# Substitutions in a nanobody against Archease

The starting design is a 113-residue nanobody (VHH) modelled against Archease from the Terrabacteria group. Every structure here is a prediction, and each reported effect rests on a computed assessment of the interface rather than a measurement.

Target sequence: MRTNPGGYRTFDHTADIGLEAWGPTLAEALRAAADGLQALLVRAGPVRERVRRKFNVRAPDVAALTVAWLNELIFAFDVDFLVFRRFEVRAAAPTELTALGYGETVDRSRHQVGTAVKAATYHDLVVAVDPATTRIRVVLDV

Starting design: DVQLQASGGGSVQAGGSLRLSCVASQNIEDFYSVGWYRQVPGSQRERVALIHDGGIDYAGSVEGRFTISRDNAKNSIYLQMNNLKPEDSAVYYCRALGENGYWGQGTQVTVSS

Folding the sequences together gives this model.
């Protein structure tokens, strides 16, 4: 059993899709954003925790870190056919993230692939880090 | 620490064949995904062929011409490339995916018309 202290939602943005995510810390907001991306990538079919994948992401600032994090997950889907059920995320600094993703390789007999996401972008990007909450708003190129 | 050594690249004329090999420094069965990727200068690395729990996947541009296989006893994965075309020219990389992802050194494939 695990708890998710943050949340996410998606929204329409012209021909693209937007993702908002939040949590009480930067790490939890980044985890929530990853959860939201996974929900877009796999429309239906439960994702099992059969494999574990380690991520290390560095970037010059928190905005770049957020975009780089989501693009690592898009790469994992596009290149390695990996989808994730959950993540453990640590953000010791606004420039560095480590994470473990728990998931499996896409099985087209069980998973319905959802939105084709090309990239996370800087368009209208917001990463607001406040003492009680972190909020992320990102436009995904689809 | 995992090392992957790719070999078997070279120059061939269109219509020719090459066989790439990749030897892993540890048990290839420890990885849930192994495969071959390629990169043309100035482009992103693209998937060519992949062996994973869900089966074998090929890029559409190589299906029917390329065959991926593995030999667990030799800790090796292979890519048999038949009916090569000039657009298959690239640096080919093997990749093994466990908790971490590992890349092999590239091996150049050049196909002349």
């Amino acid at each position: 059993m695990r708890t998710n202290p943050g949340g996410y939602r998606t929204f329409d943005h012209t021909a693209d899709i937007g993702l908002e995510a939040w949590g009480p810390t930067l790490a939890e907001a980044l985890r929530a954003a990853a959860d939201g991306l996974q929900a877009l990538l796999v429309r239906a079919g439960p994702v099992r925790e059969r494999v574990r994948r380690k991520f290390n992401v560095r970037a010059p600032d928190v905005a770049a870190l957020t975009v780089a994090w989501l693009n690592e997950l898009i790469f994992a889907f596009d290149v390695d056919f990996l989808v994730f059920r959950r993540f453990e995320v640590r953000a010791a600094a606004p420039t560095e993230l480590t994470a473990l993703g728990y998931g499996e390789t896409v099985d087209r007999s069980r998973h319905q692939v959802g939105t084709a996401v090309k990239a996370a972008t800087y368009h209208d990007l917001v990463v607001a880090v406040d003492p009680a909450t972190t909020r992320i708003r990102v436009v995904l190129d689809v | 620490d995992v090392q992957l050594q790719a070999s078997g690249g070279g120059s061939v004329q269109a219509g020719g064949s090459l066989r790439l090999s990749c030897v892993a420094s540890q048990n290839i069965e420890d990885f849930y995904s192994v495969g071959w990727y390629r990169q043309v200068p100035g482009s992103q690395r693209e998937r060519v062929a992949l062996i994973h729990d869900g089966g074998i996947d090929y890029a559409g541009s190589v299906e029917g011409r390329f065959t991926i296989s593995r030999d667990n006893a030799k800790n090796s994965i292979y890519l048999q490339m038949n009916n090569l075309k000039p657009e298959d020219s690239a640096v080919y990389y093997c990749r093994a995916l466990g908790e971490n992802g590992y890349w092999g050194q590239g091996t150049q494939v050049t196909v002349s018309s």

Numbering runs sequentially along each chain and follows no antibody scheme. In the binder's CDR1, Y32 rests on target V51 and L82. In CDR2, H52 meets target T105, D53 forms a salt bridge with target R50, and D57 lies against target F81. From the framework, Y37 hydrogen-bonds to target D80 and the V79 backbone, while R47 leans on target F81.

In CDR3, R95 forms a salt bridge with target D80, close to the like charge of target R53, and L97 also touches that aspartate. Binder E99 pairs with target R52 and makes a backbone-to-backbone hydrogen bond with target K54.

## L97K

With L97K, binding is expected to stay about level with the starting design, which remains the incumbent. The leucine lies against target D80, whereas the lysine forms a salt bridge with target D16 and touches target D141. These contacts belong to a different pose, so they say little about how lysine suits the original site.

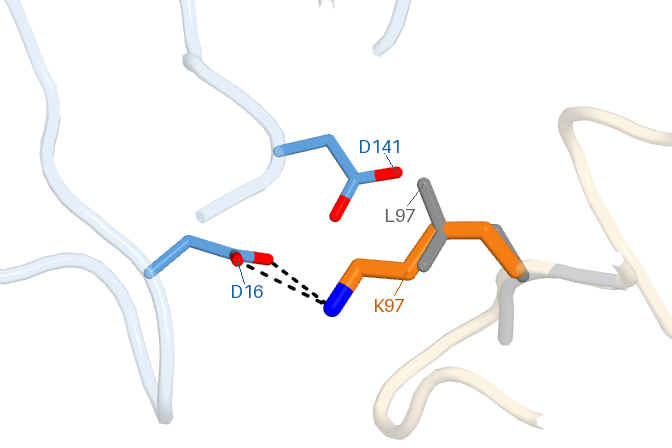
L97K with target D16 and D141, the old binder laid onto the new pose; the old side chain is gray, the new one orange and target residues blue. In every panel, a dashed line is a polar contact in that particular model; the text goes by what most predictions agree on, which may be fewer bonds.

## R95T

Predicted summary for R95T: a large setback. Threonine is too short and lacks the charge to replace the arginine's salt bridge with target D80, and the mutant has no reliable placement. That bridge seems to outweigh any repulsion from target R53.

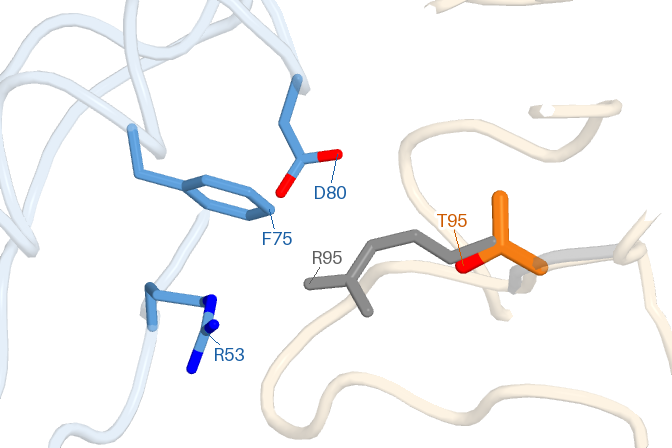
R95T laid onto the earlier pose, with target R53, F75 and D80.

## Y32F

As a result of Y32F, predicted affinity rises sharply, and this mutant becomes the incumbent. The ring still sits on target V51 and L82, while binder D57 loses contact with target F81. Removing the hydroxyl plausibly spares a polar group an awkward place beside a hydrophobic patch.

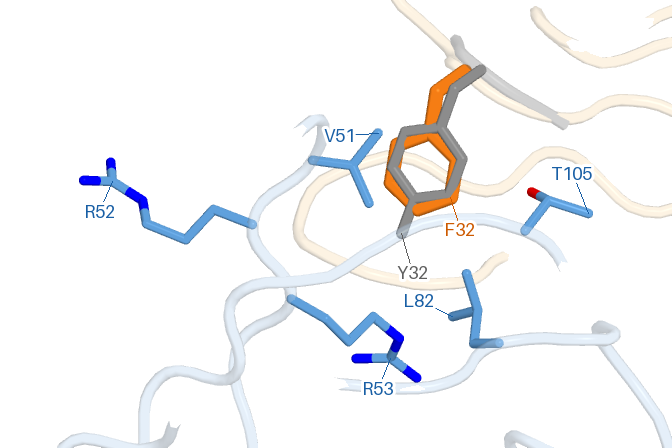
Y32F with target V51, R52, R53, L82 and T105.

## F32W

Once F32W is introduced, binding is expected to fall far below the incumbent's. Tryptophan reaches the same target pair, V51 and L82, but binder E99 loses a backbone hydrogen bond that it makes to target R53 in the incumbent. The larger ring may push CDR3 slightly out of place.

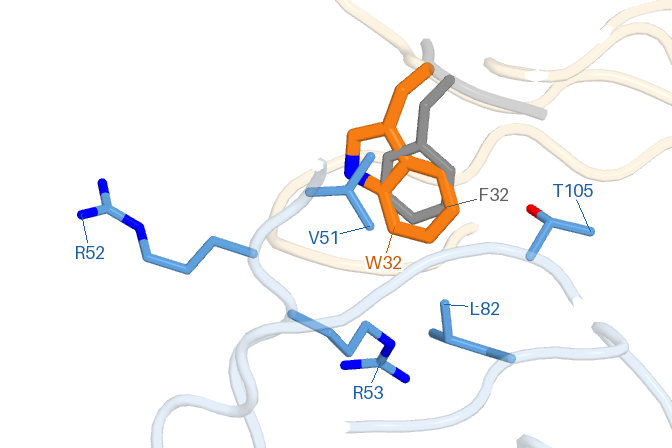
F32W with target V51, R52, R53, L82 and T105.

## R95I

The computed verdict on R95I is a large setback. Isoleucine offers hydrophobic bulk but no charge to pair with target D80, and the model cannot dock the mutant with confidence. As with threonine, the missing salt bridge is the likely cause.

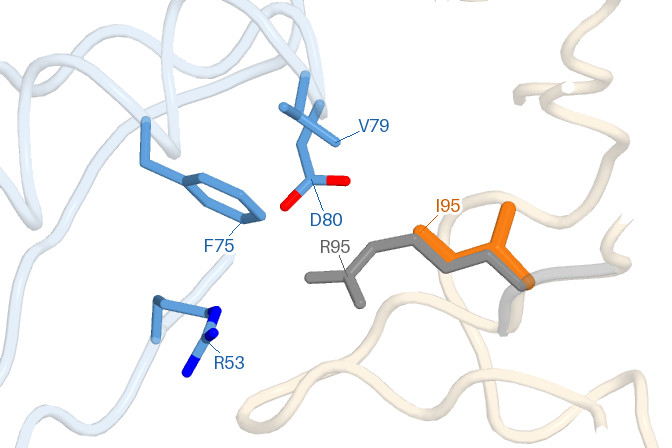
R95I laid onto the earlier pose, with target R53, F75, V79 and D80.

## E99V

With E99V, modelled affinity drops steeply. The glutamate forms a salt bridge with target R52 and backbone hydrogen bonds to target R53 and K54, while the valine mutant has no dependable pose. Valine could in principle make the same backbone bonds, which suggests that the charged side chain holds this segment against the target strand.

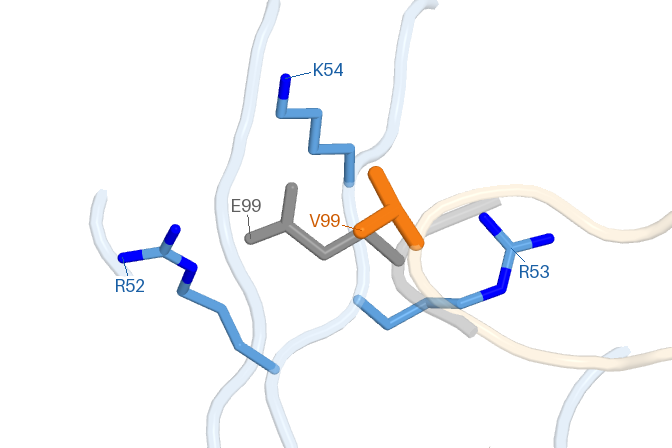
E99V laid onto the earlier pose, with target R52, R53 and K54.

## D53W

The D53W mutant is expected to bind less well than the incumbent. A salt bridge with target R50 gives way to packing against target R50 and V51, and binder H52 gains a hydrogen bond to target T105. These gains apparently do not repay the lost charge pair.

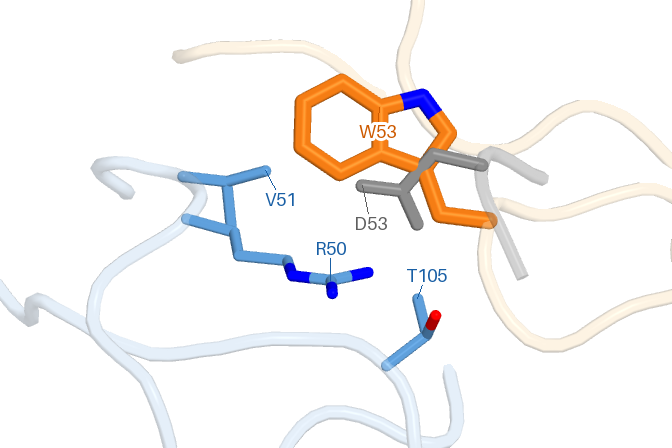
D53W with target R50, V51 and T105.

## L50V

Predicted summary for L50V: an improvement, carried forward alongside Y32F. This CDR2 leucine only grazes target D80 and F81, and valine makes no consistent contact with the target. The contacts do not explain the gain, though a smaller side chain might let its neighbours settle better.

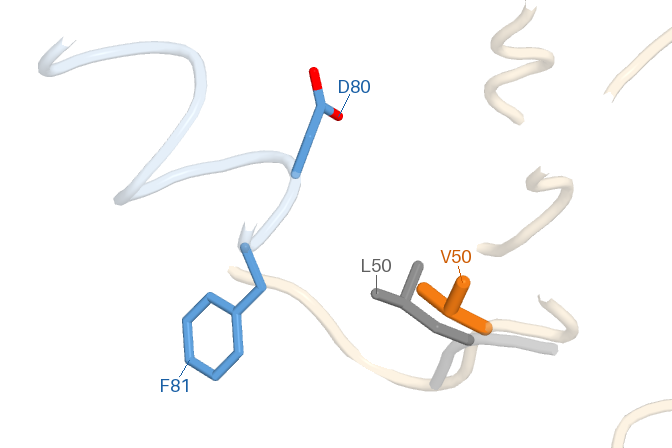
L50V with target D80 and F81.

## G54D

As a result of G54D, predicted affinity decreases. Where glycine hardly reaches target R50, aspartate forms a salt bridge with it, and binder E99 gains packing against target K54. However, the new carboxylate lies near target E104 and D107, and their repulsion probably outweighs the bridge.

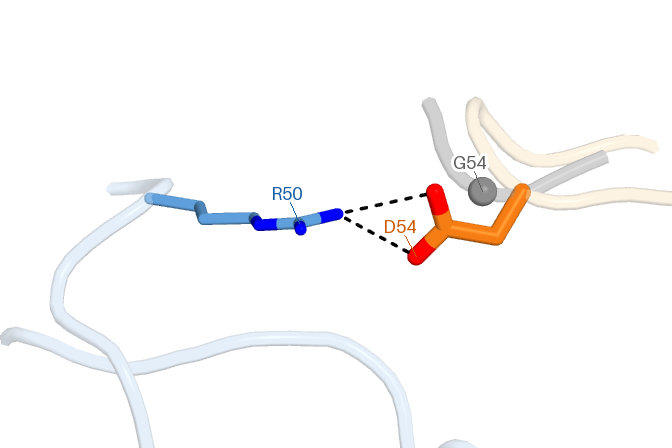
G54D with target R50.

## G98V

Once G98V is made, binding is expected to weaken greatly relative to the incumbent. The glycine only brushes target R52 and R53, yet valine leaves the complex without a credible arrangement. CDR3 may need glycine's small size or backbone freedom to position the residues on either side.

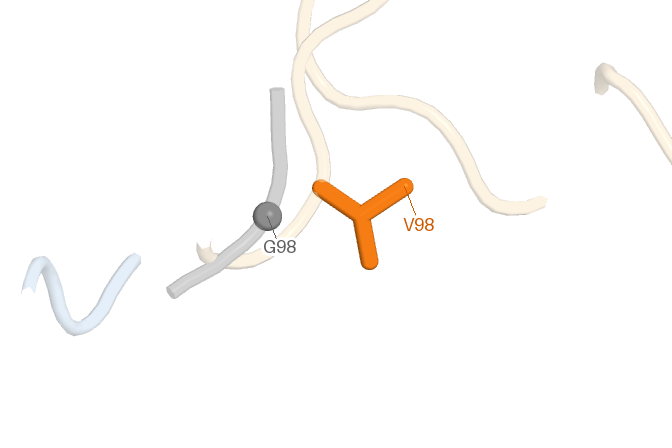
G98V, with no target residue near enough to be drawn.

## F32Y on Y32F+L50V

For F32Y, the prediction is a large setback. Tyrosine keeps the contacts with target V51 and L82, but binder L97 loses the packing it has in the incumbent against target R53 and L82. The restored hydroxyl may disturb how the two binder residues share this surface.

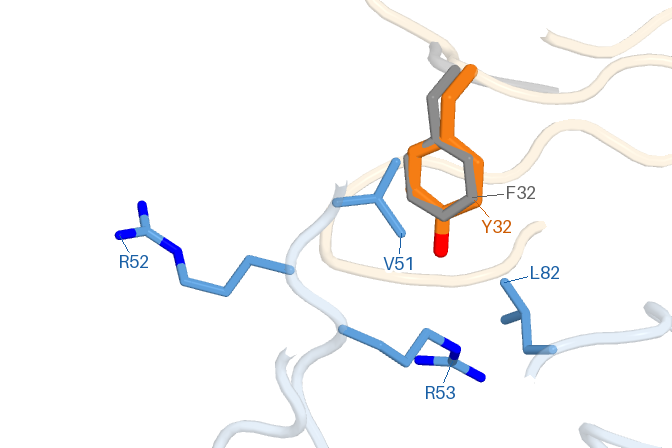
F32Y with target V51, R52, R53 and L82.

## R95G

R95G sharply lowers computed affinity. Removing the side chain removes the salt bridge with target D80, and no trustworthy pose emerges. Polar, hydrophobic and minimal replacements all fare alike, pointing to a need for arginine's charge and reach.

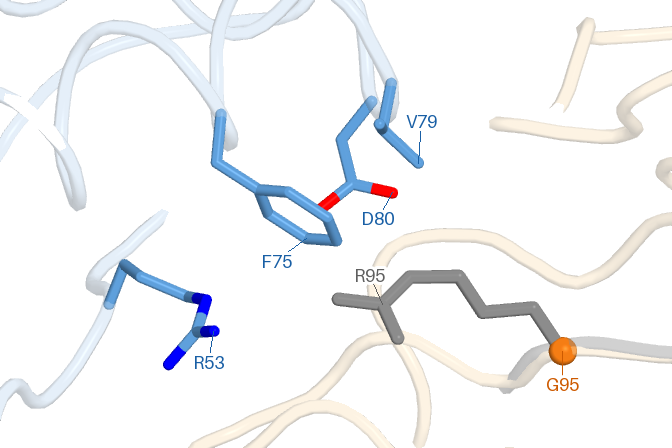
R95G laid onto the earlier pose, with target R53, F75, V79 and D80.

## G101P

With G101P, binding is expected to be much weaker than the incumbent's. Proline presses against target R53, which glycine only skims, and binder V50 and D57 gain contact with target F81. Meanwhile, binder E99 loses its backbone hydrogen bond to target R53, and binder W103 comes off target V79. The rigid proline probably reshapes CDR3 at the expense of more valuable contacts.

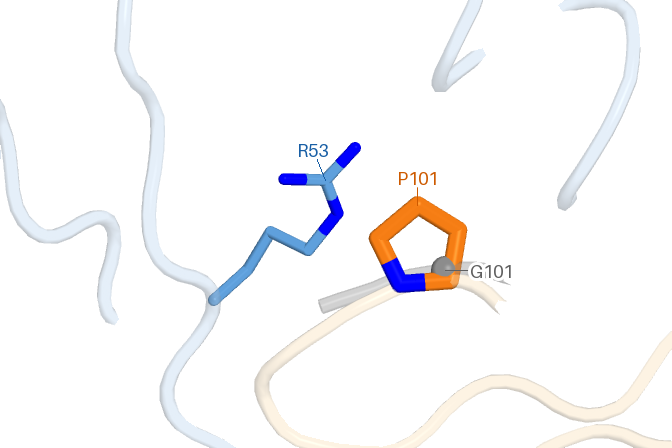
G101P with target R53.

## G54N

Predicted summary for G54N: an improvement, which joins Y32F+L50V in the incumbent. In place of glycine's faint contact with target R50, asparagine hydrogen-bonds to the target's R50, E104 and T105 backbone and rests against its D107. Binder D53 also gains a hydrogen bond to the target T105 backbone. A neutral amide both donates and accepts hydrogen bonds, which likely suits this patch of mixed charge better than aspartate does.

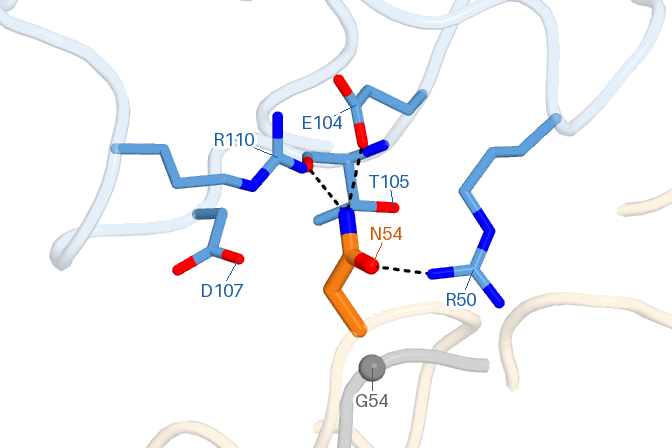
G54N with target R50, E104, T105, D107 and R110.

## F32Y on Y32F+L50V+G54N

As a result of F32Y, modelled affinity decreases in this background too. The ring stays on target V51 and L82, and this time binder R95 loses its packing against target D80. The side effects vary between backgrounds, but the hydroxyl seems unwelcome in each.

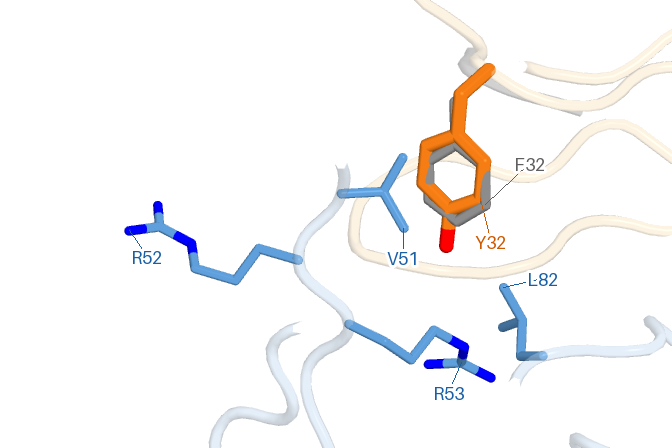
F32Y with target V51, R52, R53 and L82.

## L97E

Once L97E is introduced, binding is expected to fall well below the incumbent's. Leucine nestles against target R53, D80 and L82, while the glutamate mutant cannot be placed reliably. Losing hydrophobic contact and bringing a negative charge near target D80 probably cost more than any attraction to target R53 could return.

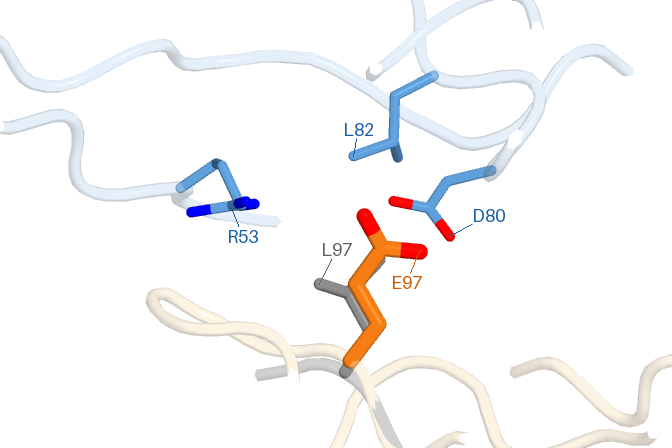
L97E laid onto the earlier pose, with target R53, D80 and L82.

## D53G

The computed verdict on D53G is a large setback. In the incumbent, the aspartate touches target V51, makes a backbone hydrogen bond to target R50 and hydrogen-bonds to target T105, despite the nearby charge of target E104. Glycine holds no lasting contact. Binder H52 also leaves target T105, and hydrogen bonds vanish from binder N54 to target R50 and from binder Y37 to target D80. The aspartate thus appears to organize CDR2 and steady the wider interface.

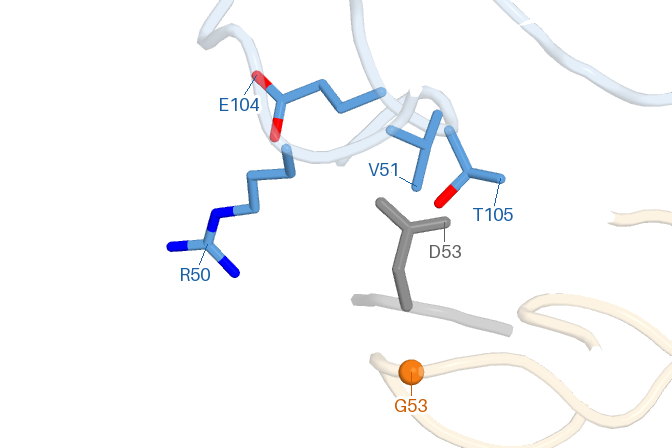
D53G with target R50, V51, E104 and T105.

## Y32F+L50V+G54N

The best design overall is Y32F+L50V+G54N, which is predicted to bind far better than the starting design.

Final design: DVQLQASGGGSVQAGGSLRLSCVASQNIEDFFSVGWYRQVPGSQRERVAVIHDNGIDYAGSVEGRFTISRDNAKNSIYLQMNNLKPEDSAVYYCRALGENGYWGQGTQVTVSS

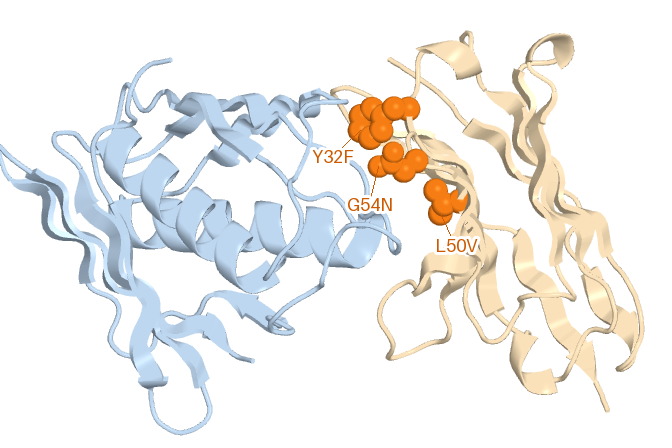
The whole final complex, with the target pale blue, the binder pale orange and the side chains of Y32F+L50V+G54N as orange spheres.

## What this target wants from a binder

The predictions favor a CDR3 anchored by charge pairs, with binder R95 against target D80 and binder E99 against target R52. Between them, leucine at 97 covers target R53, D80 and L82. Lysine there ranks about level but in another pose, and glutamate fares far worse. The binder's framework residues Y37, R47 and W103 meet the target stretch from V79 to F81, although no mutant tests them.

On target V51 and L82, the predictions prefer phenylalanine at binder position 32 to the more polar tyrosine or the larger tryptophan. Around target R50 and the loop from E104 to D107, they favor hydrogen bonding from a binder aspartate at 53 and a neutral asparagine at 54. Valine is preferred to leucine at binder position 50, with no direct contact to explain it.

The modelled results argue against removing the binder's charges at 95 or 99, placing an acid at 54 or 97, and replacing D53 with tryptophan or glycine. They also favor keeping the CDR3 glycines, since valine at 98 and proline at 101 are both costly even though the glycines scarcely meet the target.